Editing a minibinder against an Rrf2 family transcriptional regulator

The target is an Rrf2 family transcriptional regulator from the Patescibacteria group.

Target sequence: MLGLVSTREEYGLRLIIQLAKTYYDHQPVSLAEIGQKENLSVKYLEQIIMPFRQAHWLKSQRGRTGGYVMVKNPKKVSLKDVVKLLAAGNDFLVPCLDRHRGCPNGLERLCLSRKAWGKIQKNLEDSLVKINLAELIKQPNFRIP

Starting binder: GDAVEELIEDLRSQLPDALRLYDEEKENGSEENRKDRPSALRFIIKLIRLIKFLADIIDDDDQ

Here is the predicted structure of the unmutated complex.
């Protein structure tokens, strides 16, 4: 289980689920403690949670028992919301599927491929909105690696 | 539990369609299609990793 090679996105998922627990128990998550346990720098961990901070989901607390707590209600945060923030700066799928941007130069002539991938992404997003962070916290095997 | 298991099943059911589309694009490849192939492959890998992540957190092997 711990032998999985974690990507930035996987660390982000694990961290935000752990942070979602702080909404209920008010025990801040210490990135320094996680960094020591996982042999990761605090700077790297800060970069991973930056999208959640910029979305105002988190609040930092000062002091020796400080760290981060979640202020956004986990019942109102879907797995789709998490995945989209972790993919910030890139489309979740093919780059031209961001509905706020057109396809890169020359790709509009390939509309069949774009439409097919758009349908797959839509189905995926429809599945992801069914699960919120509060439901993920309840899973028995969740922990920071 | 049951809601996360349903999500895993939904995601797994979408994987064959994504793989089929990727394979079709591979066979019909052109210079223009090369821009989409790295992103399509990344999507499939990310979907598989997400499925494995969800399956891992509901696995009862933590006993």
């Amino acid at each position: 289980m711990l032998g999985l090679v974690s990507t930035r996105e996987e660390y982000g998922l694990r961290l935000i689920i752990q942070l979602a627990k702080t909404y209920y128990d008010h025990q801040p998550v210490s990135l320094a403690e996680i960094g020591q346990k996982e042999n990761l720098s605090v700077k790297y961990l800060e970069q991973i949670i930056m999208p959640f901070r910029q979305a105002h989901w988190l609040k930092s607390q000062r002091g020796r028992t400080g760290g981060y707590v979640m202020v956004k209600n986990p019942k109102k945060v879907s797995l789709k919301d998490v995945v989209k923030l972790l993919a910030a700066g890139n489309d979740f799928l093919v780059p031209c599927l961001d509905r706020h941007r057109g396809c890169p130069n020359g790709l509009e002539r390939l509309c069949l491929s774009r439409k097919a991938w758009g349908k797959i992404q839509k189905n995926l997003e429809d599945s992801l909105v069914k699960i919120n962070l509060a439901e993920l916290i309840k899973q028995p095997n969740f922990r920071i690696p | 539990g049951d809601a996360v298991e349903e999500l895993i099943e939904d995601l797994r059911s979408q994987l064959p369609d994504a793989l089929r589309l990727y394979d079709e694009e591979k066979e019909n490849g052109s210079e223009e299609n090369r821009k989409d192939r790295p992103s399509a492959l990344r999507f499939i890998i990310k979907l598989i990793r997400l499925i494995k992540f969800l399956a891992d957190i509901i696995d009862d092997d933590d006993q």

All structures and effects here are computed, not measured, and each outcome comes from comparing predicted interfaces.

The first candidate, Leu11Tyr, is thought to leave the binder far less able to bind. Binder Leu11, in the first helix, grazes target Leu124, Ser127 and Leu128, whereas the tyrosine version finds no reliable binding position. A bulky, polar-tipped ring probably does not fit there.

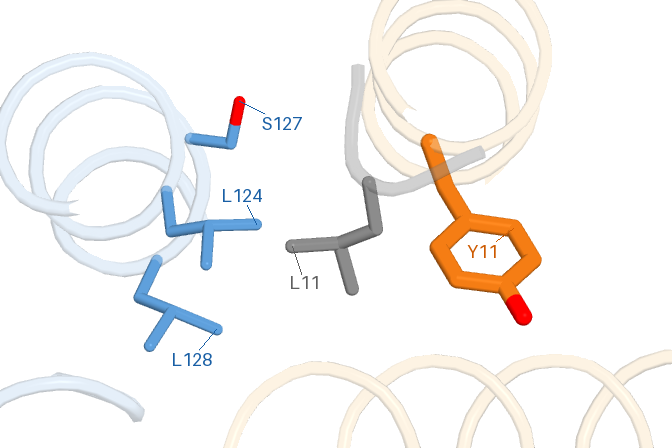
Leu11Tyr beside target Leu124, Ser127 and Leu128, with the old side chain gray, the new one orange and target residues blue. The close-ups each come from a single predicted structure, whose polar contacts are dashed; only those that persist from model to model count as bonds in the text.

Versus the parent, still the starting binder, Phe43Trp is predicted to bind about equally well. Both rings, on the second helix, lie against target Leu93, Trp117, Ile120 and Leu124. Tryptophan trades target Phe92 for Pro95 and hydrogen bonds to Gln121, so the site seems to accept either aromatic.

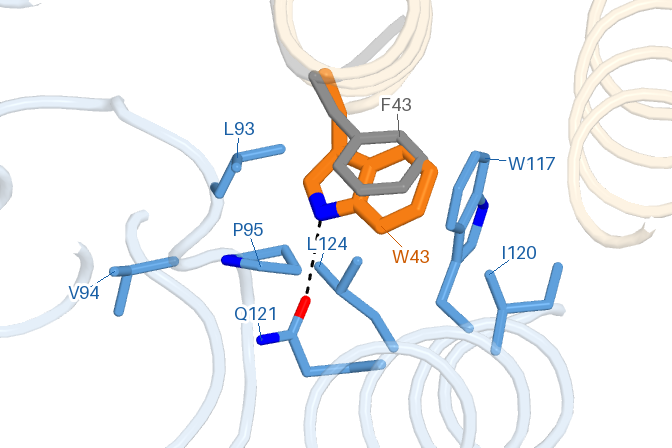
Phe43Trp with target Leu93, Trp117, Ile120, Gln121 and Leu124.

With Asp36Lys, the complex is likely about as tight as the parent's. The aspartate rests on target Val94, while lysine only brushes Cys111, Ser113 and Arg114. Tolerating a charge reversal suggests a peripheral position.

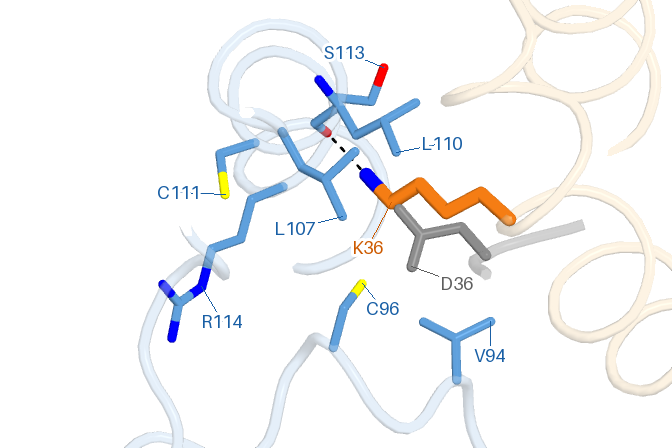
Asp36Lys with target Val94, Cys111, Ser113 and Arg114.

Leu21Phe + Leu54Val + Asp56Glu is expected to weaken binding greatly. In the parent, binder Leu21 meets target Ala116 and Trp117, Leu54 meets target Leu79, and Asp56 meets target Met1. The variant cannot be placed with confidence. Crowding at 21 or a gap at 54 is plausible, but neither is tested alone.

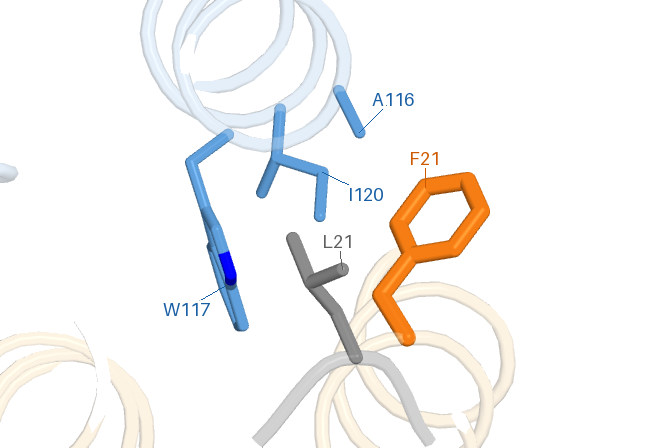
Leu21Phe with target Ala116, Trp117 and Ile120.

Compared with the parent, Gly1Leu + Phe53Leu + Asp56Lys is predicted to bind far worse. Binder position 1 still just skims target Gln139. Leu53 keeps target Leu13 and Arg14 and adds Glu10, but lacks the phenylalanine's contact with Ile17. Lys56 leaves target Met1 for a salt bridge with target Glu10, while binder Val4, Ile57 and Ile58 lose contacts with target Gln139 or Asn141. The new charge pair apparently cannot offset these losses.

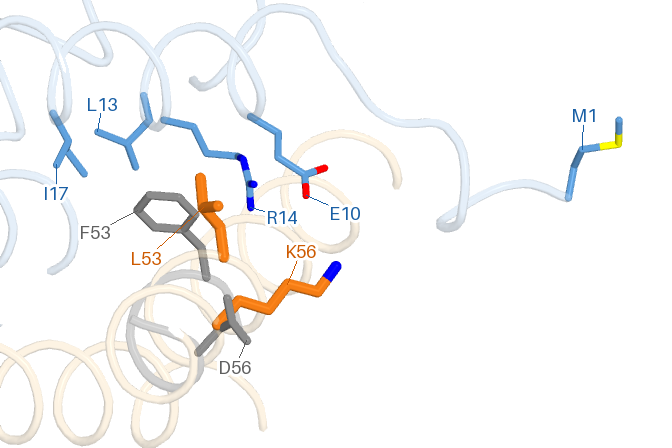
Phe53Leu and Asp56Lys with target Met1, Glu10, Leu13, Arg14 and Ile17.

Ala3Pro likely gives a tighter complex and becomes the parent. Both residues only graze target Ile131, so local contacts do not explain the gain. Proline is often comfortable at the start of a helix and may adjust how this one sits. Elsewhere, binder Arg42 gains a salt bridge to target Asp91 and binder Ile44 reaches target Trp117, while binder Asp10 and Asp36 let go of target Lys130 and Val94, respectively.

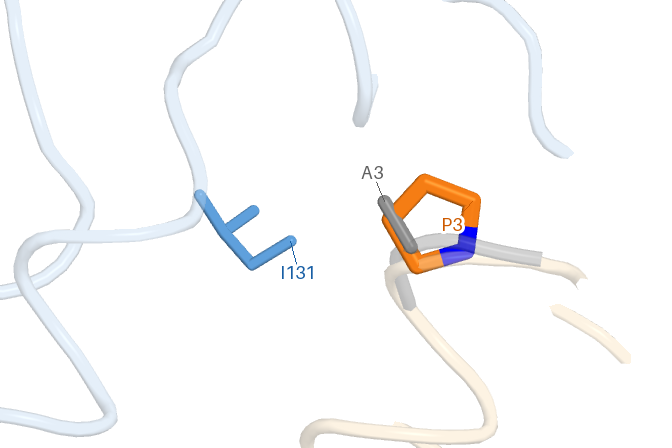
Ala3Pro with target Ile131.

The Leu50Ala variant is thought to be much less able to bind. Binder Leu50, in the second helix, only lightly touches target Leu13 and Leu128, yet with alanine no dependable complex emerges. The leucine may fill hydrophobic space or support the binder's own fold.

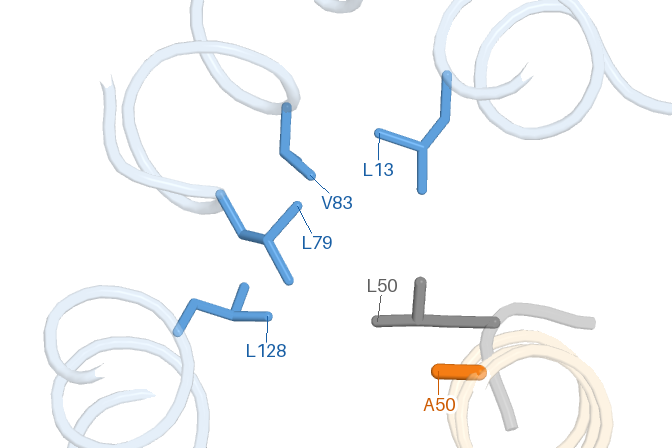
Leu50Ala with target Leu13, Leu79, Val83 and Leu128.

Versus the parent, Leu7Arg is predicted to bind worse. The leucine nestles against target Ser127, Leu128 and Ile131. Arginine swaps Leu128 for Lys130, a like-charged neighbor, and binder Gln14 loses hydrogen bonds to target Ser127 and the Leu124 backbone. This patch seems better suited to an uncharged, hydrophobic side chain.

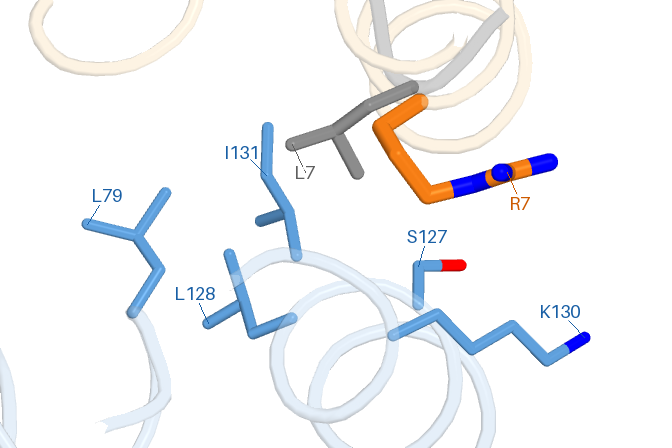
Leu7Arg with target Ser127, Leu128, Lys130 and Ile131.

Leu11Tyr, now on the Pro3 parent, likely makes the complex far looser. Here the leucine sits against target Leu128, and tyrosine again yields no trustworthy placement. The same result in both backgrounds supports the idea that space is limited.

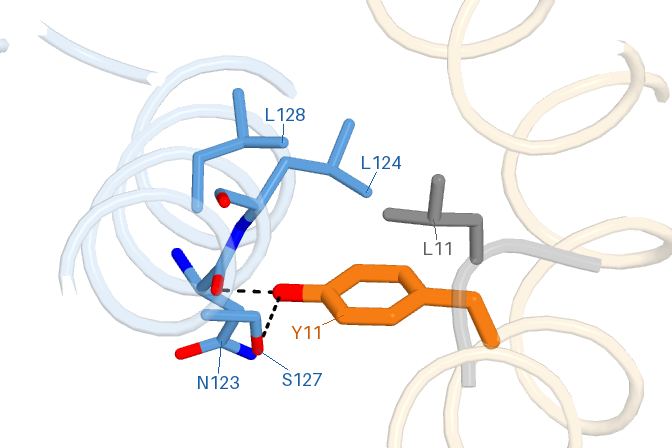
Leu11Tyr with target Asn123, Leu124, Ser127 and Leu128.

Val4Gln + Asp10Ser + Leu50Met is expected to leave the binder far less able to bind. In the parent, binder Val4 leans on target Gln139, Asp10 skims target Ser127 and Lys130, and Leu50 brushes target Leu13 and Leu128. The variant has no convincing bound arrangement. Position 50 is a suspect after the alanine result, but the edits cannot be separated.

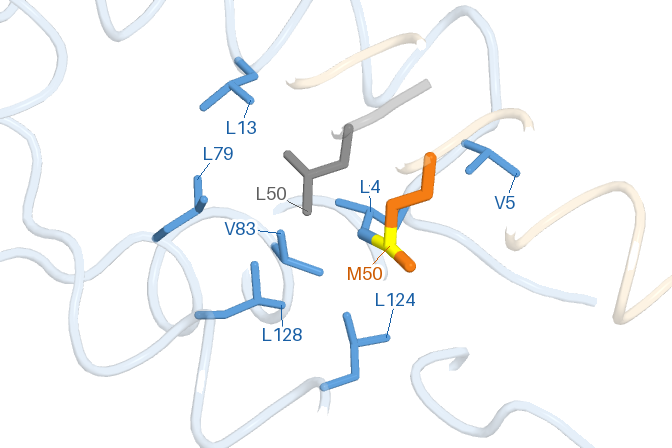
Leu50Met with target Leu13, Leu79, Val83 and Leu128.

Against the parent, Lys52Pro is predicted to bind much worse. Binder Lys52 has no lasting target contact, yet the proline version cannot be positioned reliably. Proline inside a helix breaks backbone hydrogen bonding, so it probably distorts the helix carrying binder Phe53 and Leu54.

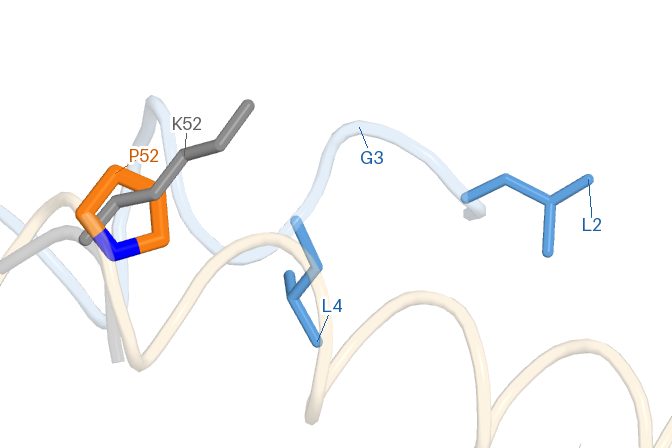
Lys52Pro near target Leu2, Gly3 and Leu4.

The complex with Arg42Gly is likely looser than the parent's. The arginine packs against target Asp91 and forms a salt bridge with it, while glycine makes no stable contact. Binder Ala18 also slips off target Trp117 and Ile120, though other contacts form. The lost charge pair, glycine's poor helix propensity, or both could be responsible.

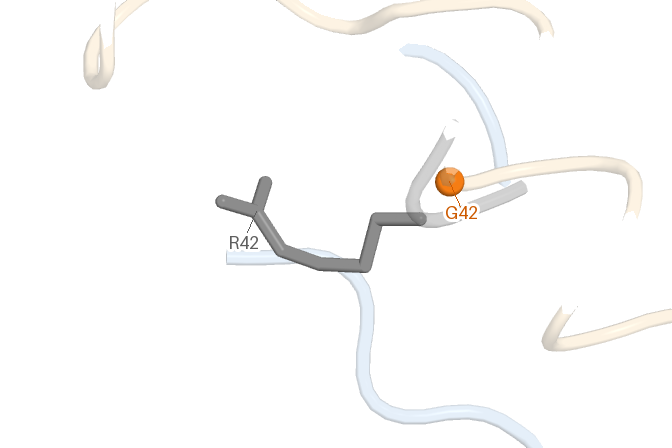
Arg42Gly, with the old binder laid onto the new pose and no target residue close enough to draw.

Phe53Val is thought to reduce the binder's ability to bind. Valine still touches target Glu10, Leu13 and Arg14 but, like leucine earlier, misses Ile17. Binder Leu7 and Arg42 also lose target Leu128 and Asp91, respectively. The ring's reach appears to matter.

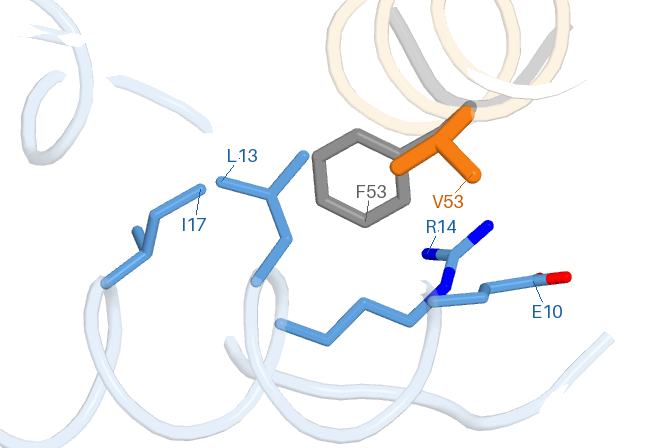
Phe53Val with target Glu10, Leu13, Arg14 and Ile17.

Versus the parent, Asp2Asn is predicted to bind better, and it is carried forward. The aspartate, just before the first helix, has no persistent partner, whereas asparagine hydrogen bonds to target Gln139, perhaps because an amide can donate as well as accept. Binder Asp10 regains its salt bridge to target Lys130. The one between binder Arg42 and target Asp91 disappears, so that pair seems dispensable.

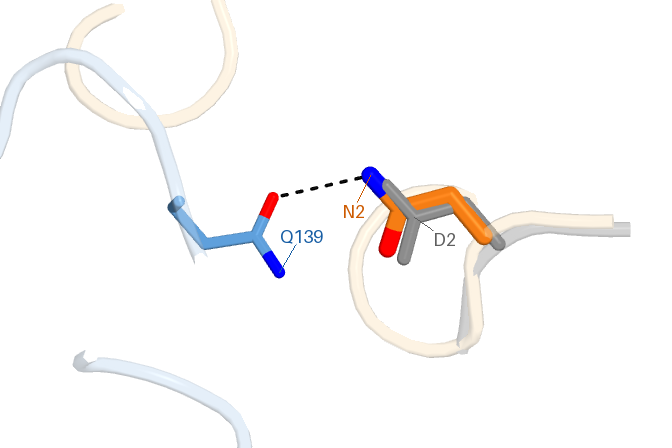
Asp2Asn with target Gln139.

Asp10Glu + Glu25Met + Asn33Ser likely tightens the complex and becomes the new parent. The longer binder Glu10 keeps the salt bridge to target Lys130 and adds packing and a hydrogen bond with target Ser127, as binder Gln14 gives up its bonds to Ser127 and the Leu124 backbone. Met25 replaces a hydrogen bond to target Trp117 with nonpolar contact, which should suit an indole ring. Ser33 grazes target Leu110, where asparagine had no regular partner. No single edit can be credited.

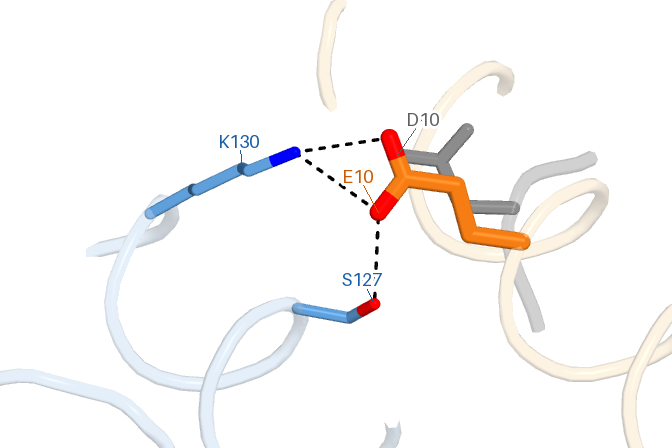
Asp10Glu with target Ser127 and Lys130.

Lys35Glu is thought to leave the binder about as able to bind, and the parent stays. Neither side chain holds a consistent target contact, which probably explains why reversing the charge matters little despite some contact shuffling elsewhere.

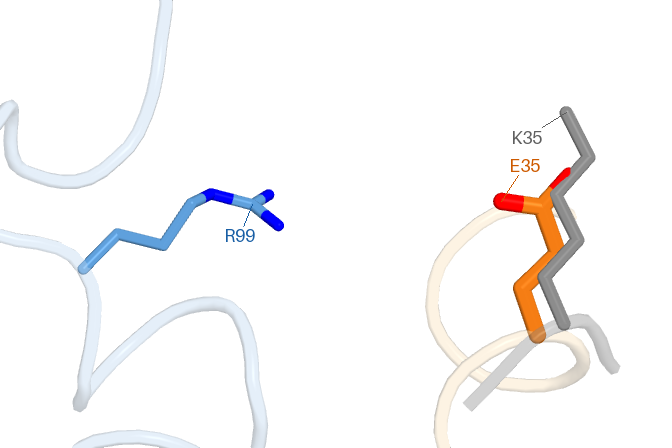
Lys35Glu near target Arg99.

The best design overall carries Asp2Asn + Ala3Pro + Asp10Glu + Glu25Met + Asn33Ser. It is predicted to bind far better than the starting binder, with a confidently modelled interface.

Final binder: GNPVEELIEELRSQLPDALRLYDEMKENGSEESRKDRPSALRFIIKLIRLIKFLADIIDDDDQ

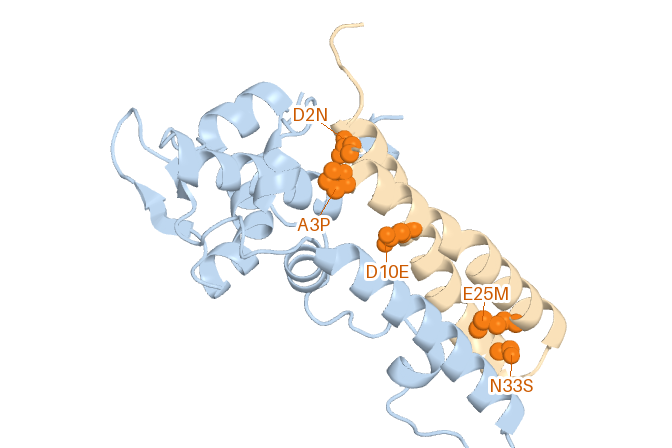
The final complex, with the target pale blue, the binder pale orange and side chains that differ from the start as orange spheres.

For this target, the predictions favor a hydrophobic center on two intact binder helices. Keep leucines at binder positions 7, 11 and 50, near target Leu128, and phenylalanine at 53 to span target Leu13, Arg14 and Ile17. Position 43 takes phenylalanine or tryptophan against target Trp117, Ile120 and Leu124. In the final model, binder Ala18, Leu21, Met25, Ala40 and Ile44 also surround target Trp117, while binder Leu54 covers target Leu79 and binder Ile57 holds the target's Gln139 to Phe142 loop.

At the edges, the predictions favor asparagine at binder position 2 for target Gln139 and proline at 3. Glutamate at 10, facing target Ser127 and Lys130, and methionine at 25 are supported only as part of a combined edit. Binder positions 35 and 36 tolerate charge reversal. The edits to avoid, by these predictions, are arginine at 7, tyrosine at 11, smaller side chains at 50 or 53, and helix breakers such as glycine at 42 or proline at 52.